# Editing a minibinder against endoribonuclease YbeY

The target was endoribonuclease YbeY from an Actinomycetes bacterium, or possibly one domain of it.

Target sequence: MSIDLTNNSGVPIKEDEVDSLMAYALNYMELNAECVINVTFVNEEEMTELHLEWMKEPGPTDVLSFPMDLPEVTGEAVTLGDIIIAPTVAAAQAKVAGHSTEHEISILAVHGLLHILGYDHADKDEEKVMFALQESIVEKWEKR

The starting design, a 64-residue minibinder: MRFKTFEEMNADYQRREERILEKLERDPGDPRAIRALHLVYMLAEMAAREQFGDPRPDLRFAQQ

Co-folded model of the target and the binder:
């Protein structure tokens, strides 16, 4: 399992569950288990700094993703990229959505992975495919 | 995962940096790899600030 998880946020994170989810998602997407995903949890000030630097937008956001490599041959282990999550933004979104913060973090982590893999929601067709896949992965992982 | 020491933090980010530099040896202009170096520096600096006061990370890439 090659999830590289760092928690800079100051908020407790169930790291074993995030590791389990990302390993599940890699297998679900038929990727080599030795692929590396870097996952970093940051506080809102840190996310604001990243959001401004990379997207030129003020304020924090819930998740940022930074693609690196995709396998060029089937089964190749590569570094897929980085996923950055602000768990306090996730908690606020979870409250509005009516589910747990842990569930929201699961959604955001899988969302970041799918973006790294090239899925997008720029138009309605891409959005439908991406969100259906995201929902399937999280739901099936939760019922594991 | 929080680092136990500043030296562990540096070793971890140095390993990430080395991976990226190997990619840049093959493709020096790869914008994703260049971006990844900048991101590693920002994340290492944030970790140092959050966990260890104000030490500077020990990385080859000193600025963007």
């Amino acid at each position: 399992m090659s999830i590289d998880l760092t928690n800079n946020s100051g908020v407790p994170i169930k790291e074993d569950e995030v590791d389990s989810l990302m390993a599940y998602a890699l297998n679900y997407m038929e990727l080599n288990a030795e692929c590396v995903i870097n996952v970093t949890f940051v506080n809102e000030e840190e996310m604001t700094e990243l959001h401004l630097e990379w997207m030129k937008e003020p304020g924090p956001t819930d998740v940022l993703s930074f693609p690196m490599d995709l396998p060029e041959v089937t089964g190749e282990a590569v570094t897929l990229g980085d996923i950055i999550i602000a768990p306090t933004v996730a908690a606020a979104q979870a409250k509005v959505a009516g589910h747990s913060t842990e569930h929201e973090i699961s959604i955001l982590a899988v969302h970041g992975l799918l973006h790294i893999l090239g899925y997008d929601h720029a138009d309605k067709d891409e959005e439908k495919v991406m969100f259906a896949l995201q929902e399937s992965i999280v739901e099936k992982w939760e019922k594991r | 995962m929080r680092f136990k020491t500043f030296e562990e933090m540096n070793a971890d980010y140095q390993r990430r940096e080395e991976r990226i530099l190997e990619k840049l040896e093959r493709d020096p202009g790869d914008p994703r790899a260049i971006r990844a170096l900048h991101l590693v520096y920002m994340l290492a600096e944030m970790a140092a600030r959050e966990q260890f006061g104000d030490p500077r990370p020990d990385l080859r890439f000193a600025q963007q």

The site on the target spanned strand residues, including D4, T6, T40, F66, P67, D82 and I84, a helical face bearing E46, E49, L50, E53 and W54, and loop residues such as N8, M68 and D69. The binder approached it with two helices and an N-terminal loop. All structures and outcomes here came from computational prediction, without experimental checks.

Each candidate carried one edit to the binder and was compared with the parent sequence, meaning the best design up to that point.

## Candidate 1: Q64M

Q64, at the binder's C-terminus, had no lasting contact with the target. Methionine was predicted to be tolerated. It also stayed clear of the interface, although binder A36 gained a contact with target M68. The parent sequence was kept, as it was after every tie.

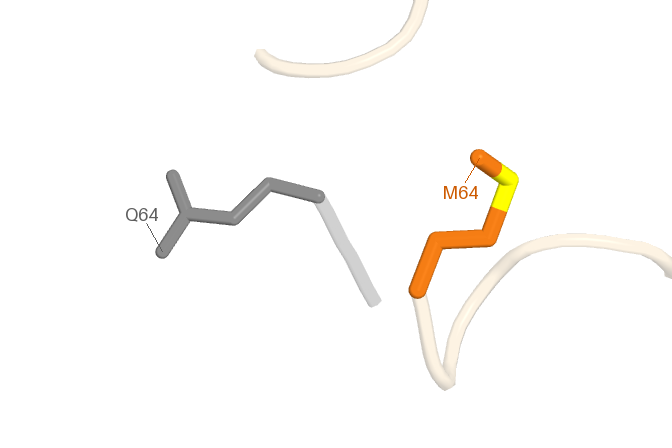
Q64M, with the old binder overlaid on the new pose and no target residue near enough to draw; close-ups show old side chains in gray, new ones in orange and target residues in blue. The close-ups each come from a single predicted structure, whose polar contacts are dashed; the text counts only contacts that most of the models share.

## Candidate 2: R15K

In the binder's helix 1, R15 formed a salt bridge with target D4. The lysine candidate was predicted to bind about as tightly as the parent sequence. K15 kept the charge but lost the bridge, suggesting that this pairing contributed little.

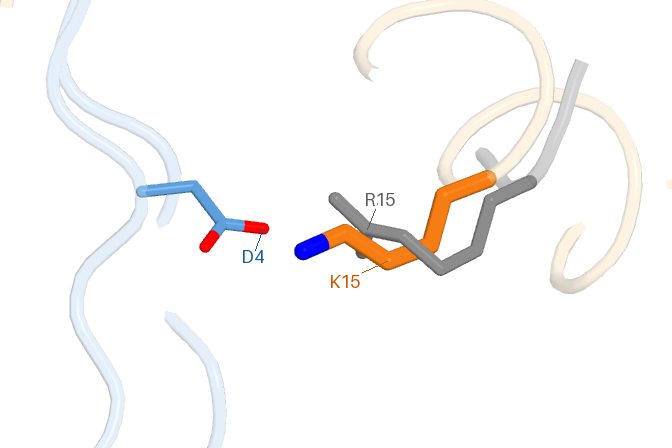
R15K and target D4.

## Candidate 3: Q63E

Q63 lay in the binder's tail, off the interface. Predicted binding was essentially unchanged with glutamate, which found no partner either. Elsewhere, binder E50 met target N8, while binder M1 lost its hydrogen bond to target E15 and binder R15 its salt bridge.

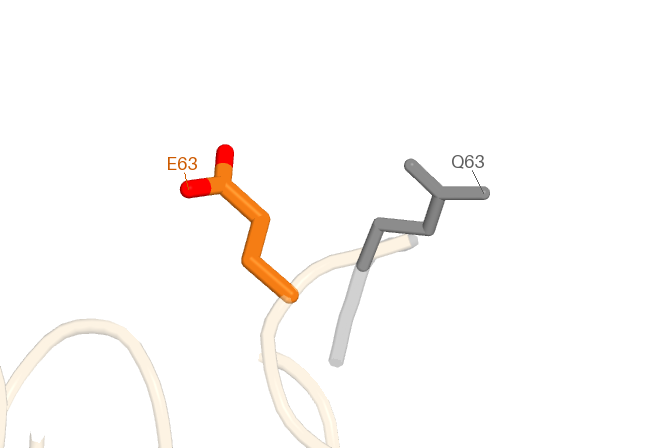
Q63E, with no target residue close enough to draw.

## Candidate 4: M46F

M46, in the binder's helix 2, rested against target E46, E49 and L50. With phenylalanine, the candidate was predicted to bind more tightly, and it became the parent sequence. F46 touched the same residues, and binder E50 gained a hydrogen bond to target N43. A broad, rigid ring probably covered the leucine and the glutamates' nonpolar stems better than flexible methionine did.

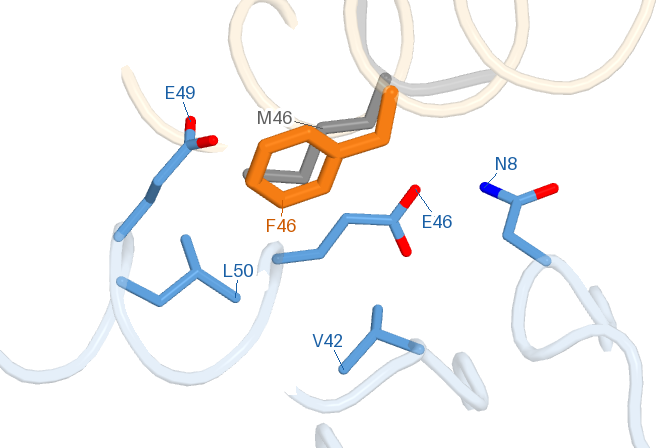
M46F among target N8, V42, E46, E49 and L50.

## Candidate 5: D30N

Binder D30 sat in the loop between the helices without engaging the target. Asparagine was predicted to be tolerated but was not carried forward. It remained off the interface, where removing a charge apparently mattered little.

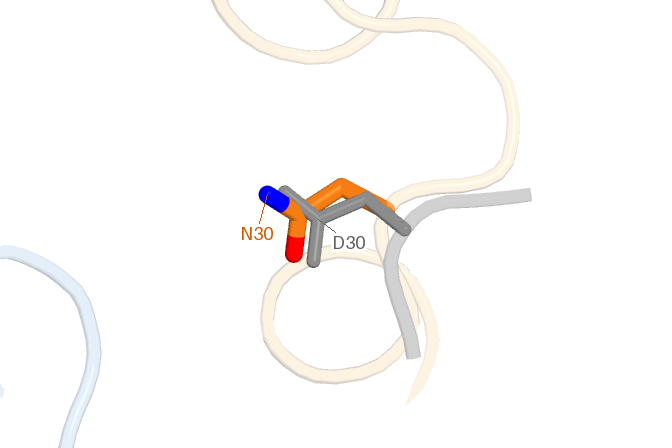
D30N, with no target residue in drawing range.

## Candidate 6: H38E

H38, in the binder's helix 2, lay against target E53 and W54. Glutamate here was predicted to be damaging. Binder E38 still touched W54 but brought a negative charge close to E53. That repulsion, together with the loss of a ring beside the tryptophan, was the likely cause.

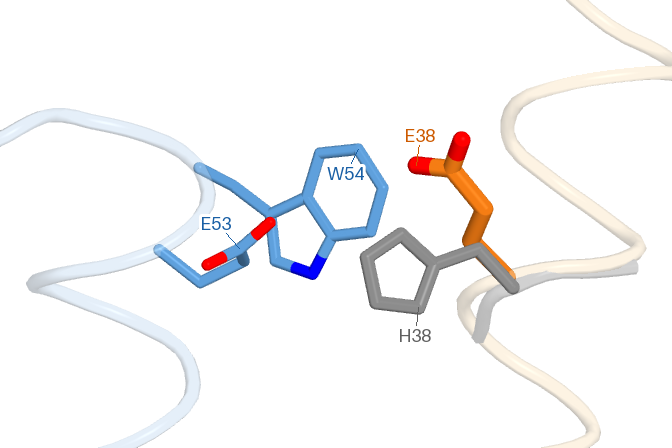
H38E beside target E53 and W54.

## Candidate 7: L43A

From helix 2, binder L43 reached T40 and I84 on the target's strands. The alanine candidate was predicted to bind far more weakly. It could not be placed reliably on the target, so its contacts were unknown. A methyl group presumably could not fill the space that leucine had occupied against this nonpolar patch.

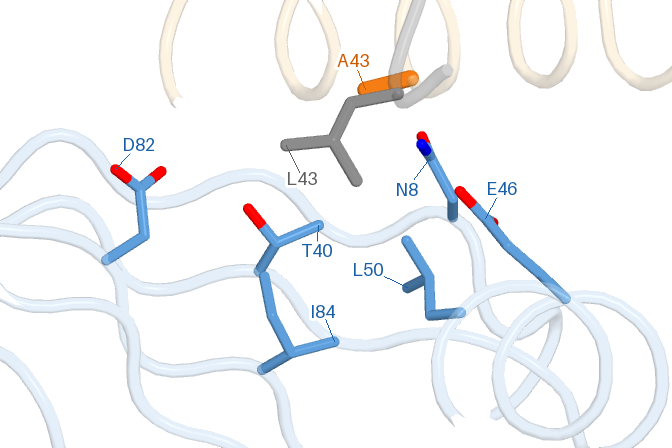
L43A with target N8, T40, E46, L50, D82 and I84.

## Candidate 8: R49I

Binder R49, in helix 2, made a salt bridge with target E49. Isoleucine was predicted to weaken binding. It did not engage the target, and binder E50 lost its packing against target E46. A short, uncharged side chain probably had little to offer this acidic edge.

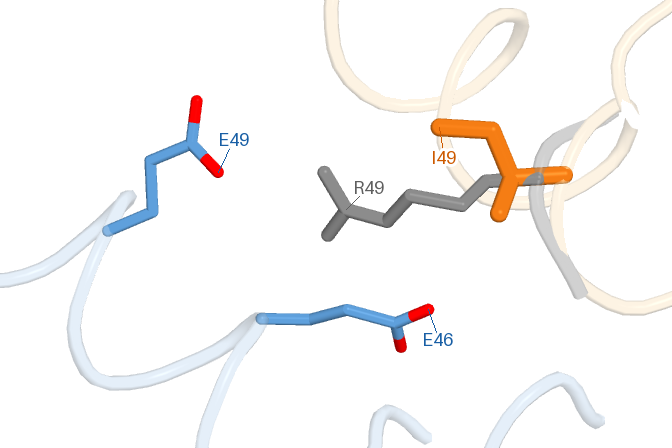
R49I near target E46 and E49.

## Candidate 9: R35F

R35, in the binder's helix 2, lay against target W54 and F66 and hydrogen-bonded to the backbone of P67. Replacing it with phenylalanine was predicted to be damaging. F35 only grazed W54, and new contacts from binder M1 to target L5 and binder I20 to target M68 did not compensate. Arginine probably suited this aromatic neighborhood because it could both lie along the rings and donate a hydrogen bond.

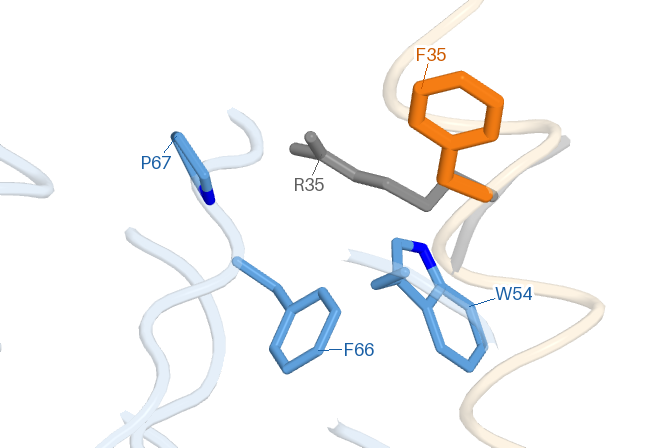
R35F with target W54, F66 and P67.

## Candidate 10: R49M

This edit put methionine in place of binder R49, the salt-bridge partner of target E49. Weaker binding was predicted. Although long and flexible, M49 made no persistent contact with the target. Taken with R49I, this suggested that the position needed arginine's charged tip.

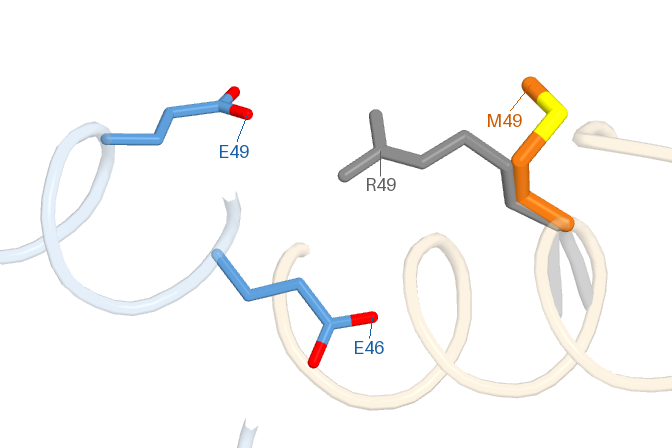
R49M near target E46 and E49.

## Candidate 11: Y13L

Y13, in the binder's helix 1, only brushed target T6 and N8. The leucine candidate was predicted to bind more weakly. L13 lost touch with the target, and other contacts shifted. Binder F3, K4 and M9 gained contacts with target N7, D4 and T6, respectively, while binder M1, M42 and L43 lost theirs with target E15, W54 and I84. Tyrosine's own light contacts hardly explained the result; it may have helped position its neighbors.

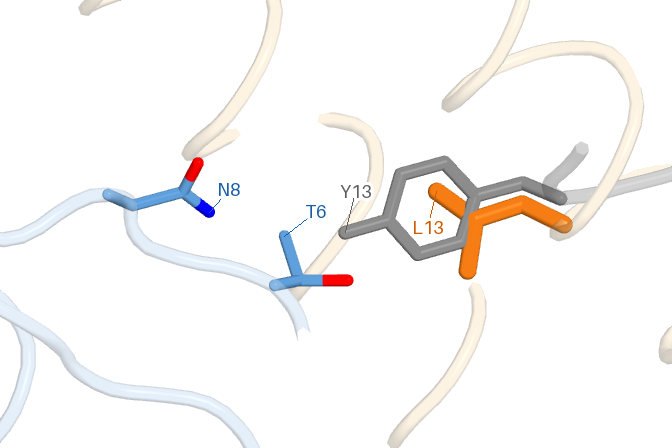
Y13L near target T6 and N8.

## Candidate 12: D12Y

Binder D12, in helix 1, held a negative charge close to target D4. Tyrosine was predicted to be advantageous, and this candidate, which retained M46F, became the parent sequence. Y12 lay against D4 and hydrogen-bonded to it, while binder M1 gained a backbone hydrogen bond with target N7. The benefit probably came from exchanging repulsion for a ring and a hydroxyl donor.

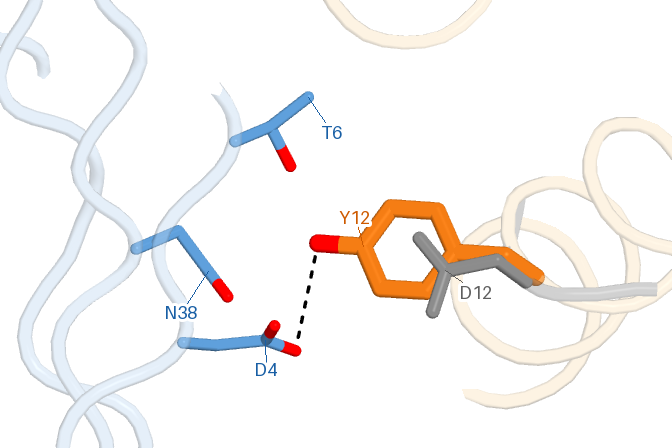
D12Y with target D4, T6 and N38.

## Candidate 13: M1F

The backbone of binder M1 hydrogen-bonded to the backbones of target L5 and N7, and also to target E15. Phenylalanine was predicted to be tolerated, leaving the parent sequence in place. F1 gave up those bonds and settled against target N8. The terminus apparently had more than one workable arrangement.

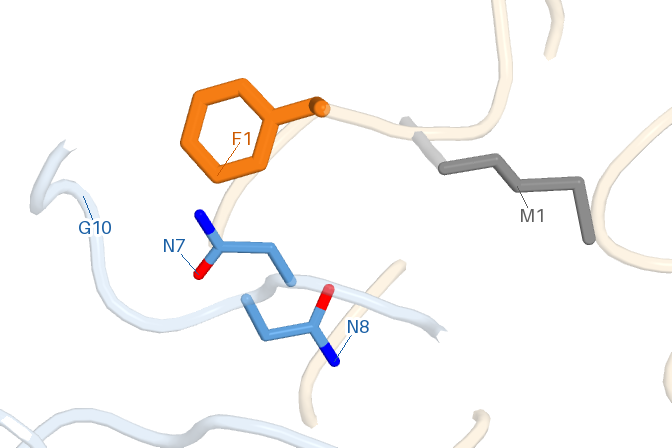
M1F with target N7, N8 and G10, the old binder overlaid on the new pose.

## Candidate 14: E8D

Binder E8, in helix 1, had no regular partner on the target. Shortening it to aspartate made no appreciable difference to predicted binding, and the edit was set aside. D8 kept the same charge and likewise stayed off the interface.

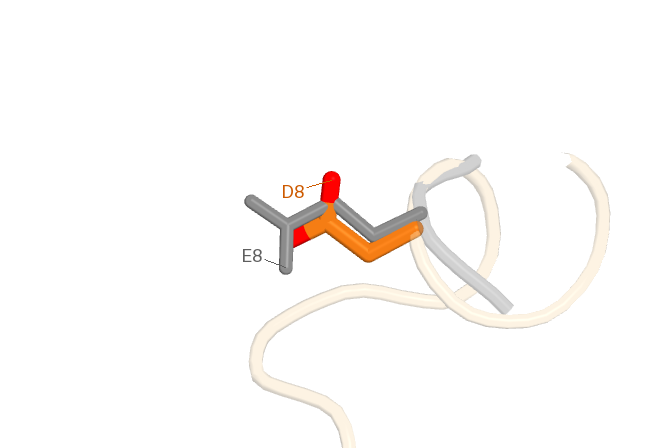
E8D, with no target residue near enough to show.

## Candidate 15: E45R

E45, in the binder's helix 2, did not engage the target. Reversing its charge with arginine was predicted to be tolerated but was not retained. R45 found no partner, and binder M1 lost its backbone bond with target N7. Added positive charge seemed of little use without an acidic residue to pair with.

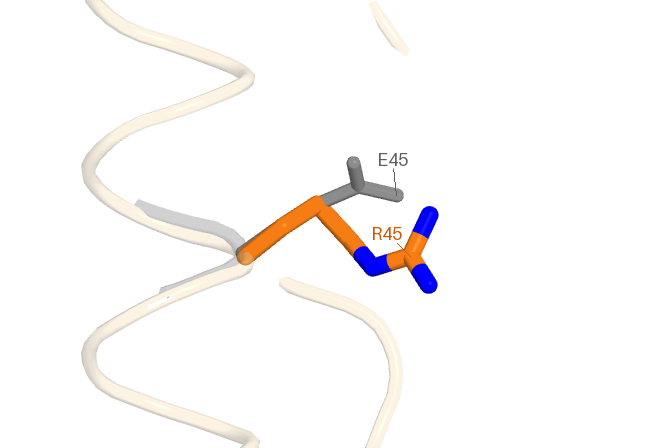
E45R, with no target residue close enough to show.

## Candidate 16: H38Y

Tyrosine replaced binder H38, whose ring touched target E53 and W54. The candidate was predicted to bind about as tightly as the parent sequence, which was kept. Y38 preserved both contacts. Set beside H38E, this suggested that the position accepted different rings but disfavored a negative charge.

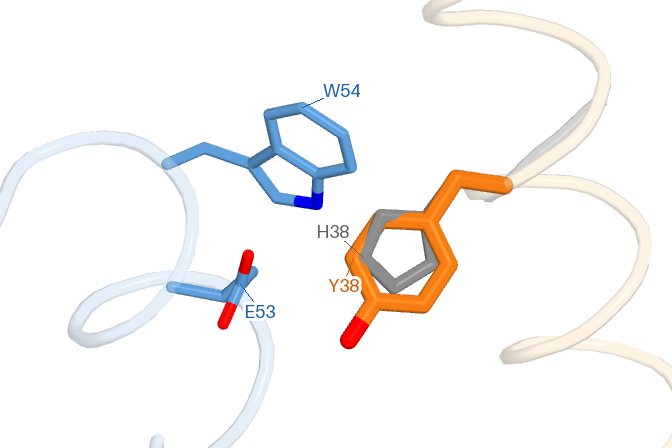
H38Y beside target E53 and W54.

## Candidate 17: L43E

In the current parent sequence, binder L43 rested on target I84. Glutamate was predicted to be severely damaging. E43 touched and hydrogen-bonded to target T40, but left I84 and came close to the negative charge of target D82. The bonds from binder M1 to target N7 and binder Y12 to target D4 also disappeared. One new hydrogen bond probably could not offset repulsion and lost hydrophobic packing.

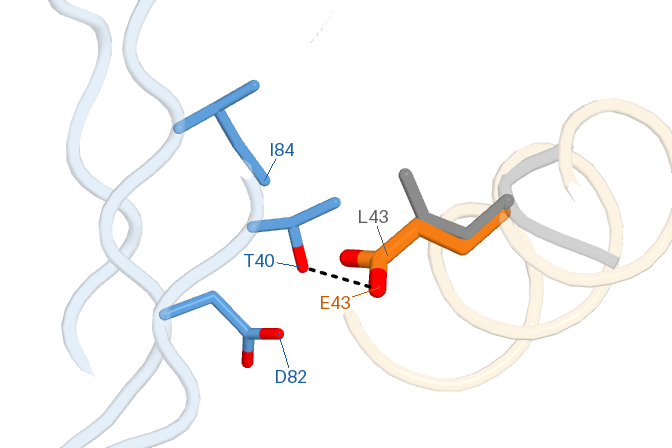
L43E with target T40, D82 and I84.

## Candidate 18: R32E

Near the start of helix 2, binder R32 lay against target P67 and M68 and hydrogen-bonded to the M68 backbone. With glutamate, the candidate was predicted to bind more weakly. E32 only skimmed those residues. Binder R35 lost its hold on target F66 and P67, and binder Y12 its bond to target D4, although binder I20 gained contact with M68. Glutamate probably lacked the reach and hydrogen-bond donors needed to secure this loop.

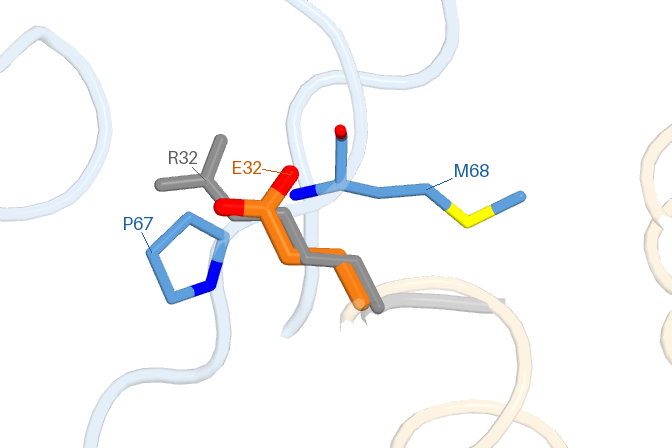
R32E with target P67 and M68.

## Candidate 19: L43T

Threonine replaced binder L43, which contacted target I84. The edit was predicted to be damaging, though less so than alanine or glutamate had been. T43 made only glancing contact with target N8 and I84. Binder F46 gained contact with target V42, but the bonds from binder M1 to target N7 and binder Y12 to target D4 were lost. All three replacements pointed to a need for leucine's nonpolar bulk.

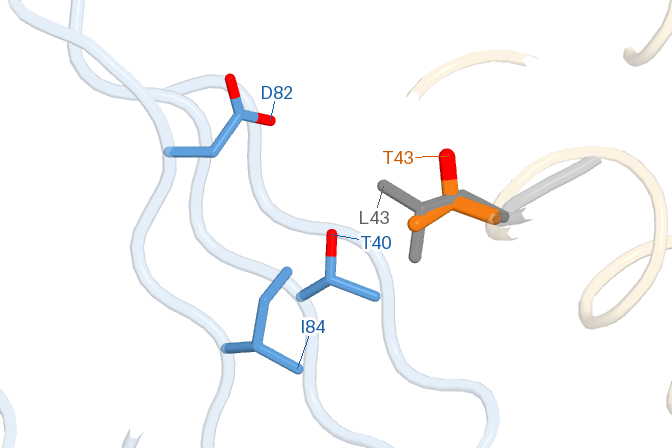
L43T with target T40, D82 and I84.

## The resulting design

Candidate 12, carrying M46F and D12Y, was the best overall. It was predicted to bind far more tightly than the starting design, and its interface was modelled with confidence.

Final sequence: MRFKTFEEMNAYYQRREERILEKLERDPGDPRAIRALHLVYMLAEFAAREQFGDPRPDLRFAQQ

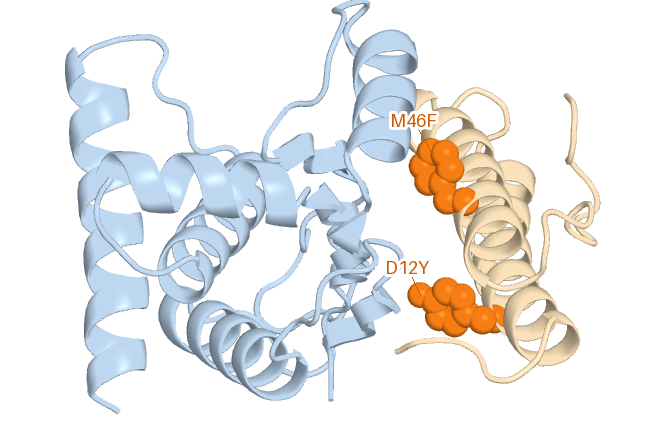
The final complex, with the target in pale blue, the binder in pale orange and the side chains that differ from the start as orange spheres.

## What the predictions favored for this target

The predictions placed most of the interface on the binder's helix 2. They favored leucine at binder position 43, against target I84, and phenylalanine at 46, against the target's helical face. Histidine and tyrosine served about equally at 38, beside target E53 and W54. Binder L39 and M42 also contacted the target but were never edited.

Around this core, the predictions favored arginine at binder positions 32 and 35, to lie along the target and hydrogen-bond to its P67 and M68 backbone, and at 49, to pair with target E49. In helix 1, they favored tyrosine at 12, facing target D4, and tyrosine over leucine at 13. The edits at the binder's termini and at positions 8, 15, 30 and 45 made little predicted difference.

The predictions argued against small or polar side chains at binder position 43, the nonpolar replacements tried at 35 and 49, and acidic residues at 12, 32, 38 and 43. This acidic site was best met by nonpolar bulk at its center, with rings and positive charges where they had specific partners.